The surface this nanobody covers is a loop of mixed charged and hydrophobic residues, flanked by lysine-bearing helices, with another helix running alongside. It belongs to a putative uroporphyrin-III C-methyltransferase from Lactobacillales. All structures here are computer-generated, and all binding effects are predicted from them, not measured.

Target: MTKIKLVRIYEHEQPAGYRILVDRLWPRGKSKKDANLDEWVKEIGPSTELRKWFNHDDTKYPEFRQKYIAELEHNPVTVSFVTRVKDELAKQDVLFLYGAKNKEHNQAVVLKEYVEQRL

Starting nanobody, numbered sequentially rather than by an antibody scheme: QVQLQESGGGLVQAGGSLRLSCAASGNIDDIILSGWYRQAPGKERELVAGIRINGDINYADSVKGRFTISRDNAKNTVYLQMNSLKPEDTAVYYCAVRKFTEGGGFRAEEYWGQGTQVTVSS

Structure prediction before any mutation:
Amino acid sequence: MTKIKLVRIYEHEQPAGYRILVDRLWPRGKSKKDANLDEWVKEIGPSTELRKWFNHDDTKYPEFRQKYIAELEHNPVTVSFVTRVKDELAKQDVLFLYGAKNKEHNQAVVLKEYVEQRL
Amino acid sequence: QVQLQESGGGLVQAGGSLRLSCAASGNIDDIILSGWYRQAPGKERELVAGIRINGDINYADSVKGRFTISRDNAKNTVYLQMNSLKPEDTAVYYCAVRKFTEGGGFRAEEYWGQGTQVTVSS
């Protein structure tokens, strides 16, 4: 059974799967060769305004989650992104790659939950 | 825009060898996957071999141990060395590449060659 996995792009060992970077900004210090991506869907990431407001402040995470979900619901690329993930899960695991240090409170966690409810 | 030119196909007896070449030109920056596909009459196109930007290689089970994919970055050329050829390998072979896309979306940035015929006689 295939699944969506969250993978920090800086991890030394990374699992196999279809590699999608879901950060709006390119991860510092990574070349395209080292990232070895299948896709970079930067438009699925939170807006610049939301990222600056959140500023990695964990106390804001519950509100960040609500605001990001609202952004996803109005984002023109969301439907096609969910469809692509669904199609690829028929073949293999899908990796949501992200750069944030906090593995529990970041946008990729929210995105995974959002997509899973719509599979 | 990327243009792909395959060469090296032809007629060969079973047990023989051929080397296919795929020369890429145009806007070839950001190619992340290069590969060979084949399609026999009445069958679906299938992946034969692929090589990723980081050098990882994948082969179809039917060709493992007989075919070798390689890349010459100086010539922007991908090769498929086909050894121990069988009549079942008869097909049109296509070179294809995928380019990195910043905006995501569908795989609209896939480019294909025109194909080269490989015929293996018994």
């Amino acid at each position: 059974m295939t699944k969506i996995k969250l993978v920090r792009i800086y991890e030394h060992e990374q699992p196999a799967g279809y590699r999608i970077l879901v950060d709006r900004l390119w991860p510092r210090g990574k070349s395209k060769k080292d990232a070895n991506l299948d896709e970079w869907v930067k438009e699925i990431g939170p807006s610049t305004e939301l990222r600056k407001w959140f500023n990695h402040d964990d106390t804001k995470y519950p509100e960040f989650r609500q605001k990001y979900i609202a952004e996803l619901e109005h984002n023109p690329v969301t439907v096609s992104f969910v469809t692509r993930v669904k199609d690829e899960l028929a073949k293999q695991d899908v990796l949501f790659l992200y750069g944030a240090k906090n593995k529990e409170h970041n946008q990729a966690v929210v995105l995974k939950e959002y997509v899973e409810q719509r599979l | 825009q990327v243009q792909l030119q395959e060469s090296g196909g032809g007629l060969v007896q079973a047990g023989g060898s051929l080397r296919l070449s795929c020369a890429a030109s145009g806007n070839i920056d950001d190619i992340i996957l290069s590969g060979w596909y084949r399609q026999a009459p009445g069958k679906e196109r299938e992946l034969v071999a692929g090589i990723r930007i980081n050098g990882d290689i994948n082969y179809a089970d039917s060709v493992k141990g007989r075919f070798t994919i390689s890349r010459d970055n100086a010539k922007n050329t991908v090769y498929l060395q086909m050894n121990s050829l069988k009549p079942e390998d008869t097909a049109v072979y296509y070179c294809a590449v995928r380019k990195f896309t910043e905006g995501g979306g569908f795989r609209a940035e896939e480019y294909w060659g025109q194909g080269t015929q490989v015929t293996v006689s018994s």

The binder's Arg52 (CDR2) and Arg98 (CDR3) form salt bridges with target Asp38, while its Phe100 rests among target Trp26, Lys32, Leu37 and Trp40. This design is the first template, and any mutant that improves on the template replaces it.

The binder with Ile53→Gln and Glu102→Thr is predicted to fall far short of the template. Binder Ile53 lay against target Lys32 and Lys33, while binder Glu102 touched target Trp40 and paired with Lys42. The mutant has no reliable placement, so the lost hydrophobic surface, the lost charge or both could be responsible.

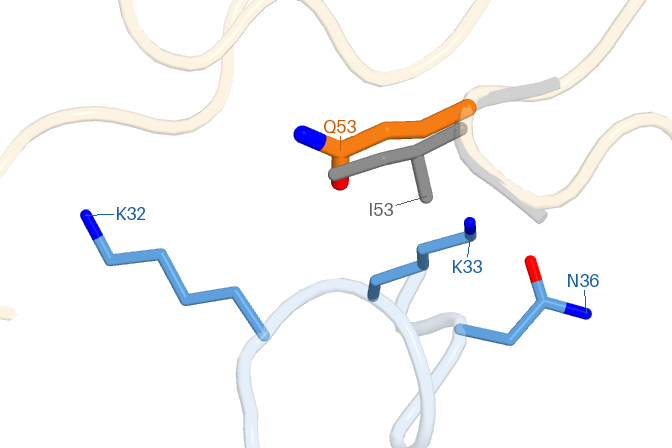
Ile53→Gln, with the old side chain in gray, the new one in orange, and target Lys32, Lys33 and Asn36 in blue. Here and below, any dashes link polar atoms that lie close in one sampled model; the description keeps to bonds found in a majority of the models.

The Ile32→Val, Ile53→Arg, Phe100→Trp variant binds much worse in the prediction, and its position is uncertain. Valine trims a side chain that leaned on target Asp38, arginine brings positive charge toward two target lysines, and tryptophan may crowd the phenylalanine's site. No single edit can be blamed.

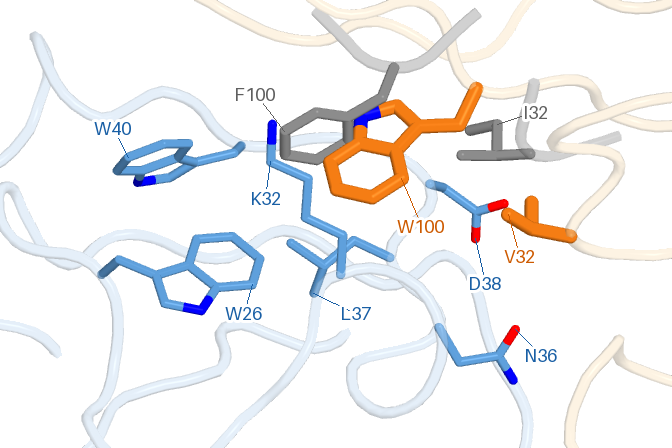
Phe100→Trp and Ile32→Val with target Trp26, Leu37, Asp38 and Trp40.

Combining Arg98→Thr, Gly104→Ala and Gly105→Leu is expected to lower affinity. Binder Ala104 gains packing and a backbone hydrogen bond with target Glu43, while Leu105 only grazes target Val77 and Ser80. These gains apparently cannot offset losing Arg98's salt bridge to target Asp38, along with Phe100's contact with target Trp26 and Phe106's with Ser80.

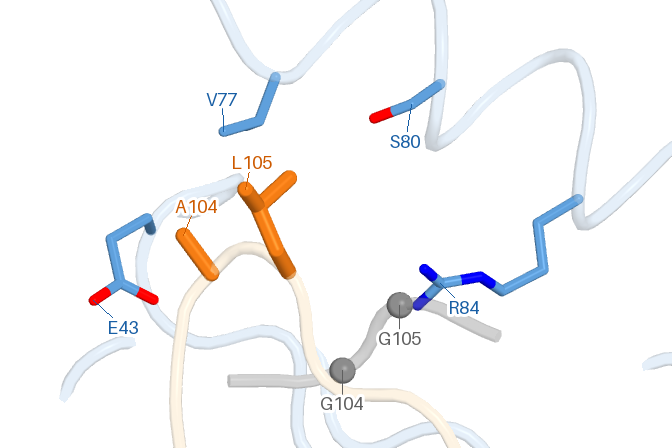
Gly104→Ala and Gly105→Leu near target Glu43, Val77 and Ser80, with the old binder overlaid on the new pose.

Next come Ile32→Thr, Arg52→Tyr and Phe106→Ser. This mutant is predicted to bind far more weakly than the template, and it finds no dependable pose. Binder Arg52 hydrogen-bonded to the backbone and side chain of target Asn36 while pairing with Asp38, a combination tyrosine cannot reproduce. The other edits make the binder's contacts with target Asp38 and Ser80 smaller and more polar, and may share the blame.

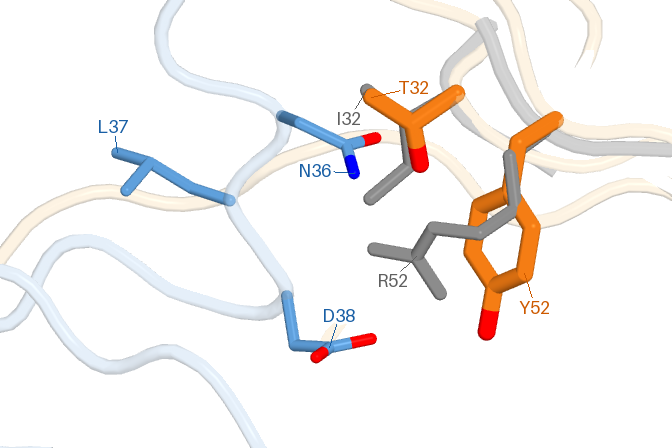
Arg52→Tyr and Ile32→Thr beside target Asn36, Leu37 and Asp38, overlaid on the template's pose.

The binder with Asn54→Gln, Phe100→Ala, Gly103→Tyr and Gly104→Tyr is predicted to underperform the template badly. No convincing complex emerges, but alanine would plausibly leave a gap among target Trp26, Leu37 and Trp40. The mutant also lengthens a side chain against target Lys33 and Asn36 and gives up two flexible glycines in CDR3.

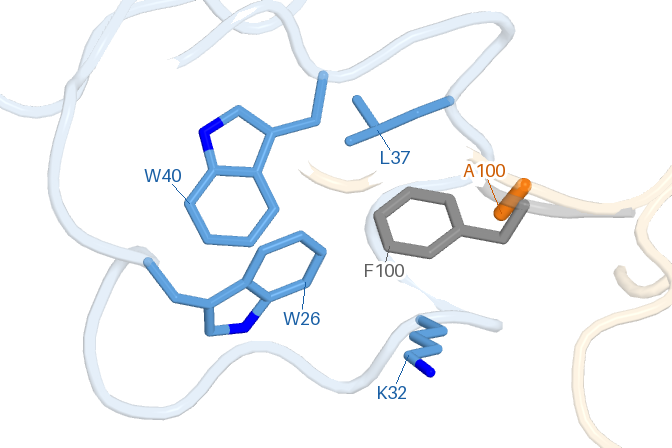
Phe100→Ala among target Trp26, Lys32, Leu37 and Trp40, overlaid on the template's pose.

The Ile53→Leu, Arg98→Gln, Phe100→Tyr, Gly105→Ser variant is computed to bind worse. The pose shifts, with new hydrogen bonds from binder Tyr100 to the backbone of target Leu37 and from binder Ser105 to target Trp40, Lys42 and Glu43. Yet Tyr100 loses both target tryptophans, binder Phe106 moves from target Ser80 toward Trp26, and Leu53 keeps only target Lys33. Target Asp38 loses a salt bridge and its contact with binder Ile32. The extra hydrogen bonds seem a poor exchange.

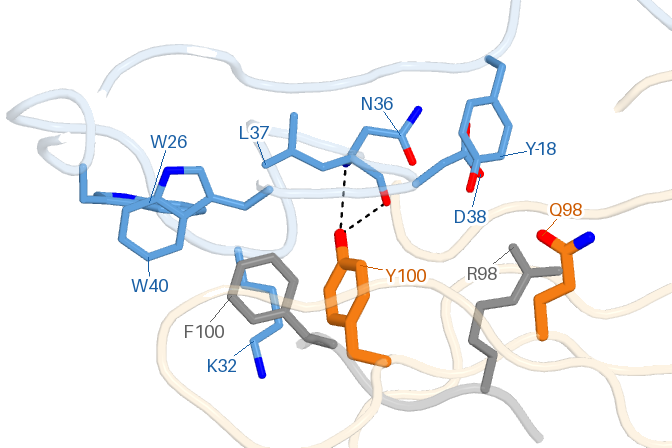
Phe100→Tyr and Arg98→Gln with target Trp26, Leu37, Asp38 and Trp40.

Introducing Asn54→Leu, Gly103→Asp, Gly104→Tyr and Arg107→Thr is expected to lower affinity sharply. Of the four original residues, only Asn54 made firm contact, with target Lys33 and Asn36. Leucine may suit that polar spot poorly, or replacing the glycines may distort CDR3, but without a trustworthy pose these remain guesses.

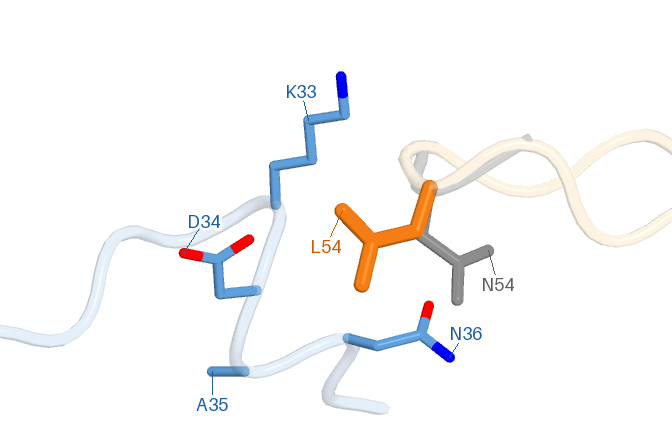
Asn54→Leu near target Lys33 and Asn36, overlaid on the template's pose.

Now take Asp56→Glu, Phe100→Leu and Ala108→Ser. This mutant is predicted to bind more strongly than the template, and all three edits carry forward. Binder Leu100 keeps the phenylalanine's partners and adds target Glu39, so an aromatic ring appears unnecessary. The longer Glu56 reaches target Asn36 with a hydrogen bond, while Ser108 makes no lasting contact. The credit belongs to the set.

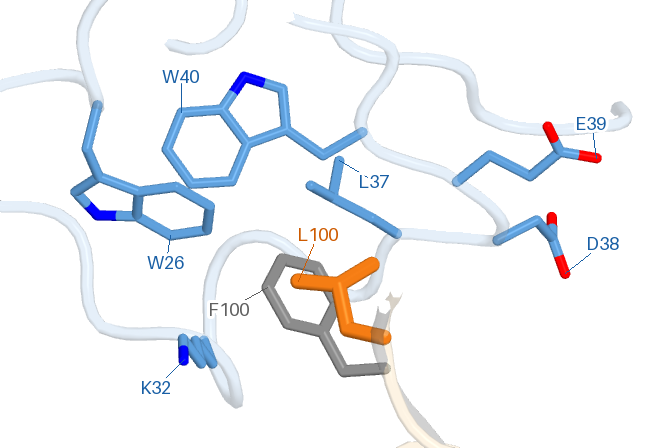
Phe100→Leu among target Trp26, Lys32, Leu37, Glu39 and Trp40.

The binder with Ile32→Asn, Gly103→Asn, Phe106→Thr and Arg107→Asp is predicted to trail the template by a wide margin, with no clear pose. Binder Arg107 sat near the like charges of target Arg84 and Lys91, so aspartate looks attractive. But Phe106 lay against target Glu39, Val41, Ser80 and Phe81, and Ile32 against target Asp38. Giving up that packing may outweigh any electrostatic relief.

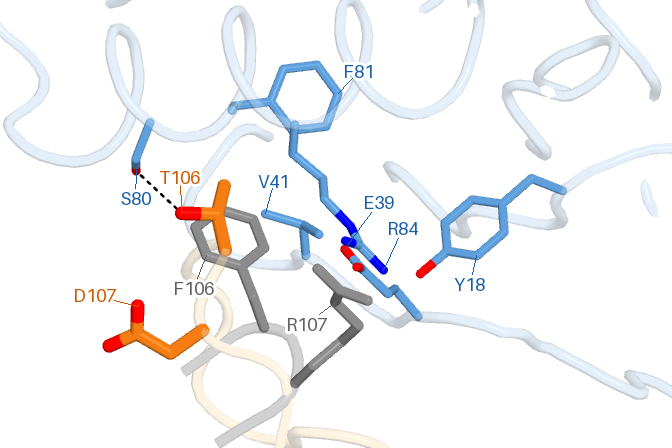
Phe106→Thr and Arg107→Asp with target Glu39, Val41, Ser80, Phe81 and Arg84.

The Glu109→Pro variant binds better, by prediction, and becomes the template. Neither side chain holds a contact with the target, and binder Glu56 even loses its hydrogen bond to target Asn36, so the contacts do not explain the gain. Proline restricts the backbone and may steady CDR3 in a useful shape.

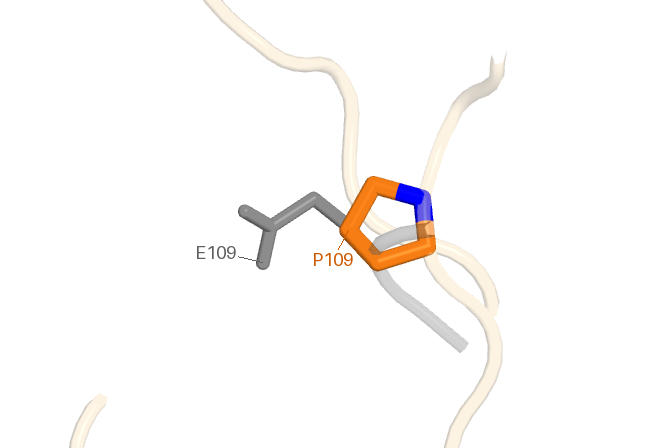
Glu109→Pro, with no target residue close enough to draw.

Pairing Ile32→Leu with Asn54→Asp is expected to cut affinity severely, and the mutant cannot be placed with confidence. Both edits look mild. However, leucine changes the branching of a side chain pressed against target Asp38, and aspartate adds charge where a neutral amide met target Asn36. Either could upset the fit.

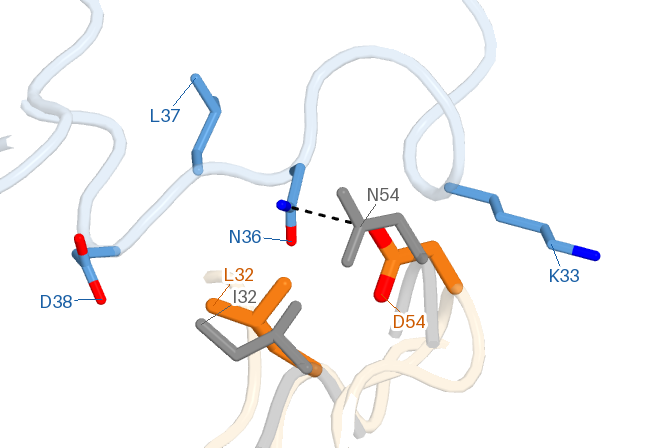
Asn54→Asp and Ile32→Leu with target Lys33, Asn36, Leu37 and Asp38.

Consider Asp30→Asn, Phe106→Ile, Arg107→Gly and Glu110→Arg. This mutant is modelled as binding more strongly than the template, and all four edits are kept. Binder Phe106 had only glancing contacts in this template, whereas Ile106 nestles against target Val41, Ser80, Phe81 and Arg84. Gly107 removes a positive charge near target Arg84 and hydrogen-bonds through its backbone to Glu39.

Meanwhile, Asn30 trades a salt bridge with target Lys32 for a hydrogen bond, and Arg110 finds no stable partner. Binder Arg98 recovers a lapsed salt bridge to target Asp38 and adds hydrogen bonds to that residue's backbone and to target Tyr18. A better-seated CDR3 is a plausible explanation, though no edit is isolated.

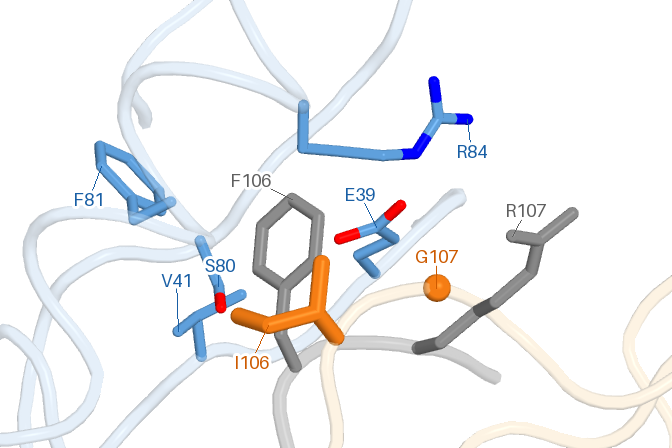
Phe106→Ile and Arg107→Gly with target Glu39, Val41, Ser80, Phe81 and Arg84.

The binder with Arg98→Phe and Gly107→His is predicted to perform far below the template. Phenylalanine has neither charge nor side-chain hydrogen-bond donors, and the links to target Asp38 and Tyr18 disappear. Binder His107 merely brushes target Glu39, where glycine made a backbone hydrogen bond. These lost polar anchors probably account for the drop.

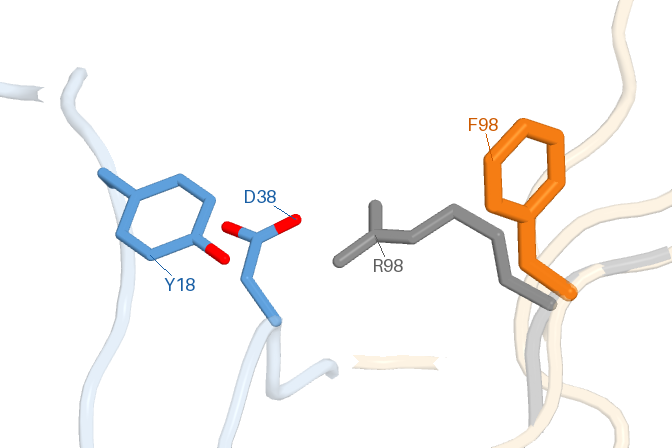
Arg98→Phe with target Tyr18 and Asp38.

The Leu33→Ala, Thr101→Asn variant is computed to bind better, so both edits join the template. Binder position 33 has no consistent target contact before or after, and position 101 only skims target Trp40 either way. Arg98 also loses its hydrogen bond to target Tyr18. The contacts leave this improvement unexplained.

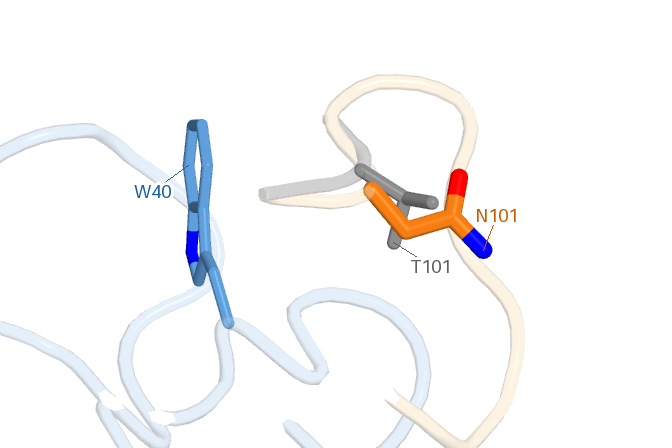
Thr101→Asn beside target Trp40.

Adding Gly104→His, Gly107→Tyr and Ser108→Lys is expected to reduce affinity. Binder Tyr107 gains contact with target Arg84 but forfeits the backbone hydrogen bond to Glu39. Lys108 loses a hydrogen bond that serine had by now formed to the backbone of target Asp38, and His104 adds little. Binder Leu100, Glu102 and Ile106 also let go of target Trp26, Lys42 and Val41 respectively, suggesting that the added bulk unsettles CDR3 broadly.

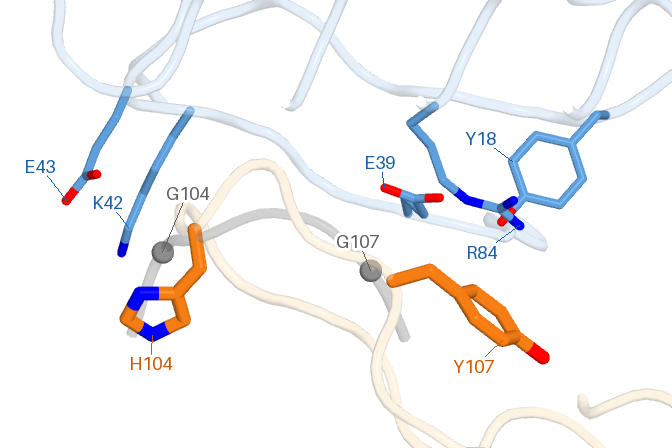
Gly104→His and Gly107→Tyr with target Glu39, Lys42, Glu43 and Arg84.

Another mutant carries Arg52→Ser, Arg98→Asp, Gly105→Val and Ser108→Ala. It is predicted to bind much more weakly than the template and has no well-defined pose. Both arginines that paired with target Asp38 are gone, one replaced by a potentially repulsive acid, and alanine lacks the hydroxyl of binder Ser108. Dismantling this network is the likely cause, though Val105 may contribute.

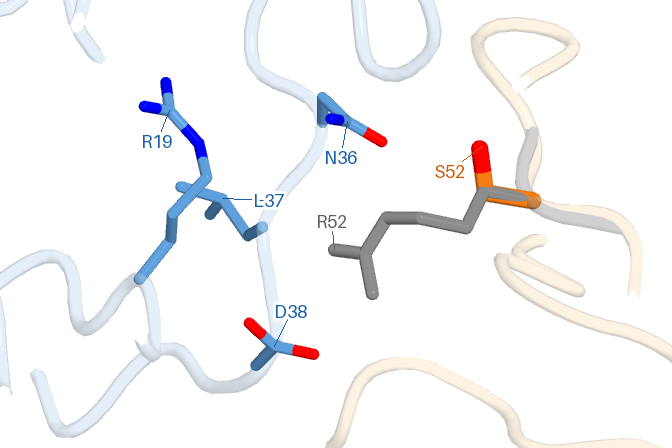
Arg52→Ser near target Arg19, Asn36, Leu37 and Asp38, overlaid on the template's pose.

The best design overall, predicted to bind far better than the starting nanobody, combines Asp30→Asn, Leu33→Ala, Asp56→Glu, Phe100→Leu, Thr101→Asn, Phe106→Ile, Arg107→Gly, Ala108→Ser, Glu109→Pro and Glu110→Arg. Its interface is modelled with confidence.

Final sequence: QVQLQESGGGLVQAGGSLRLSCAASGNIDNIIASGWYRQAPGKERELVAGIRINGEINYADSVKGRFTISRDNAKNTVYLQMNSLKPEDTAVYYCAVRKLNEGGGIGSPRYWGQGTQVTVSS

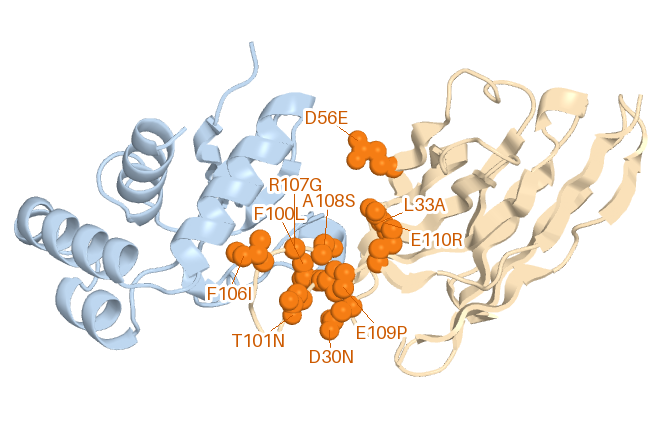
The final complex, with the target in pale blue, the binder in pale orange, and side chains that differ from the start as orange spheres.

For this target, the predictions favor a polar grip around Asp38. Arginines at binder positions 52 and 98 supply the salt bridges, Ile32 supplies packing, and Ser108 bonds to the target backbone. Nearby, binder Asn30, Ile53 and Asn54 cover target Lys32, Lys33 and Asn36, while the acidic Glu102 pairs with target Lys32 and touches Trp40 and Lys42.

They also favor medium-sized aliphatic side chains at two binder positions: leucine at 100, against target Trp26, Leu37 and Trp40, and isoleucine at 106, against target Val41, Ser80 and Phe81. In the same loop, glycine at 107 offers its backbone to target Glu39 without placing positive charge near Arg84, and proline at 109 helps without any steady contact.

The predictions argue against replacing either anchoring arginine, altering binder positions 32, 53 or 54, or substituting the glycines at 103 to 105. Every mutant that does so fares worse, although each carries several edits, so these cautions apply more firmly to the combinations than to any one residue.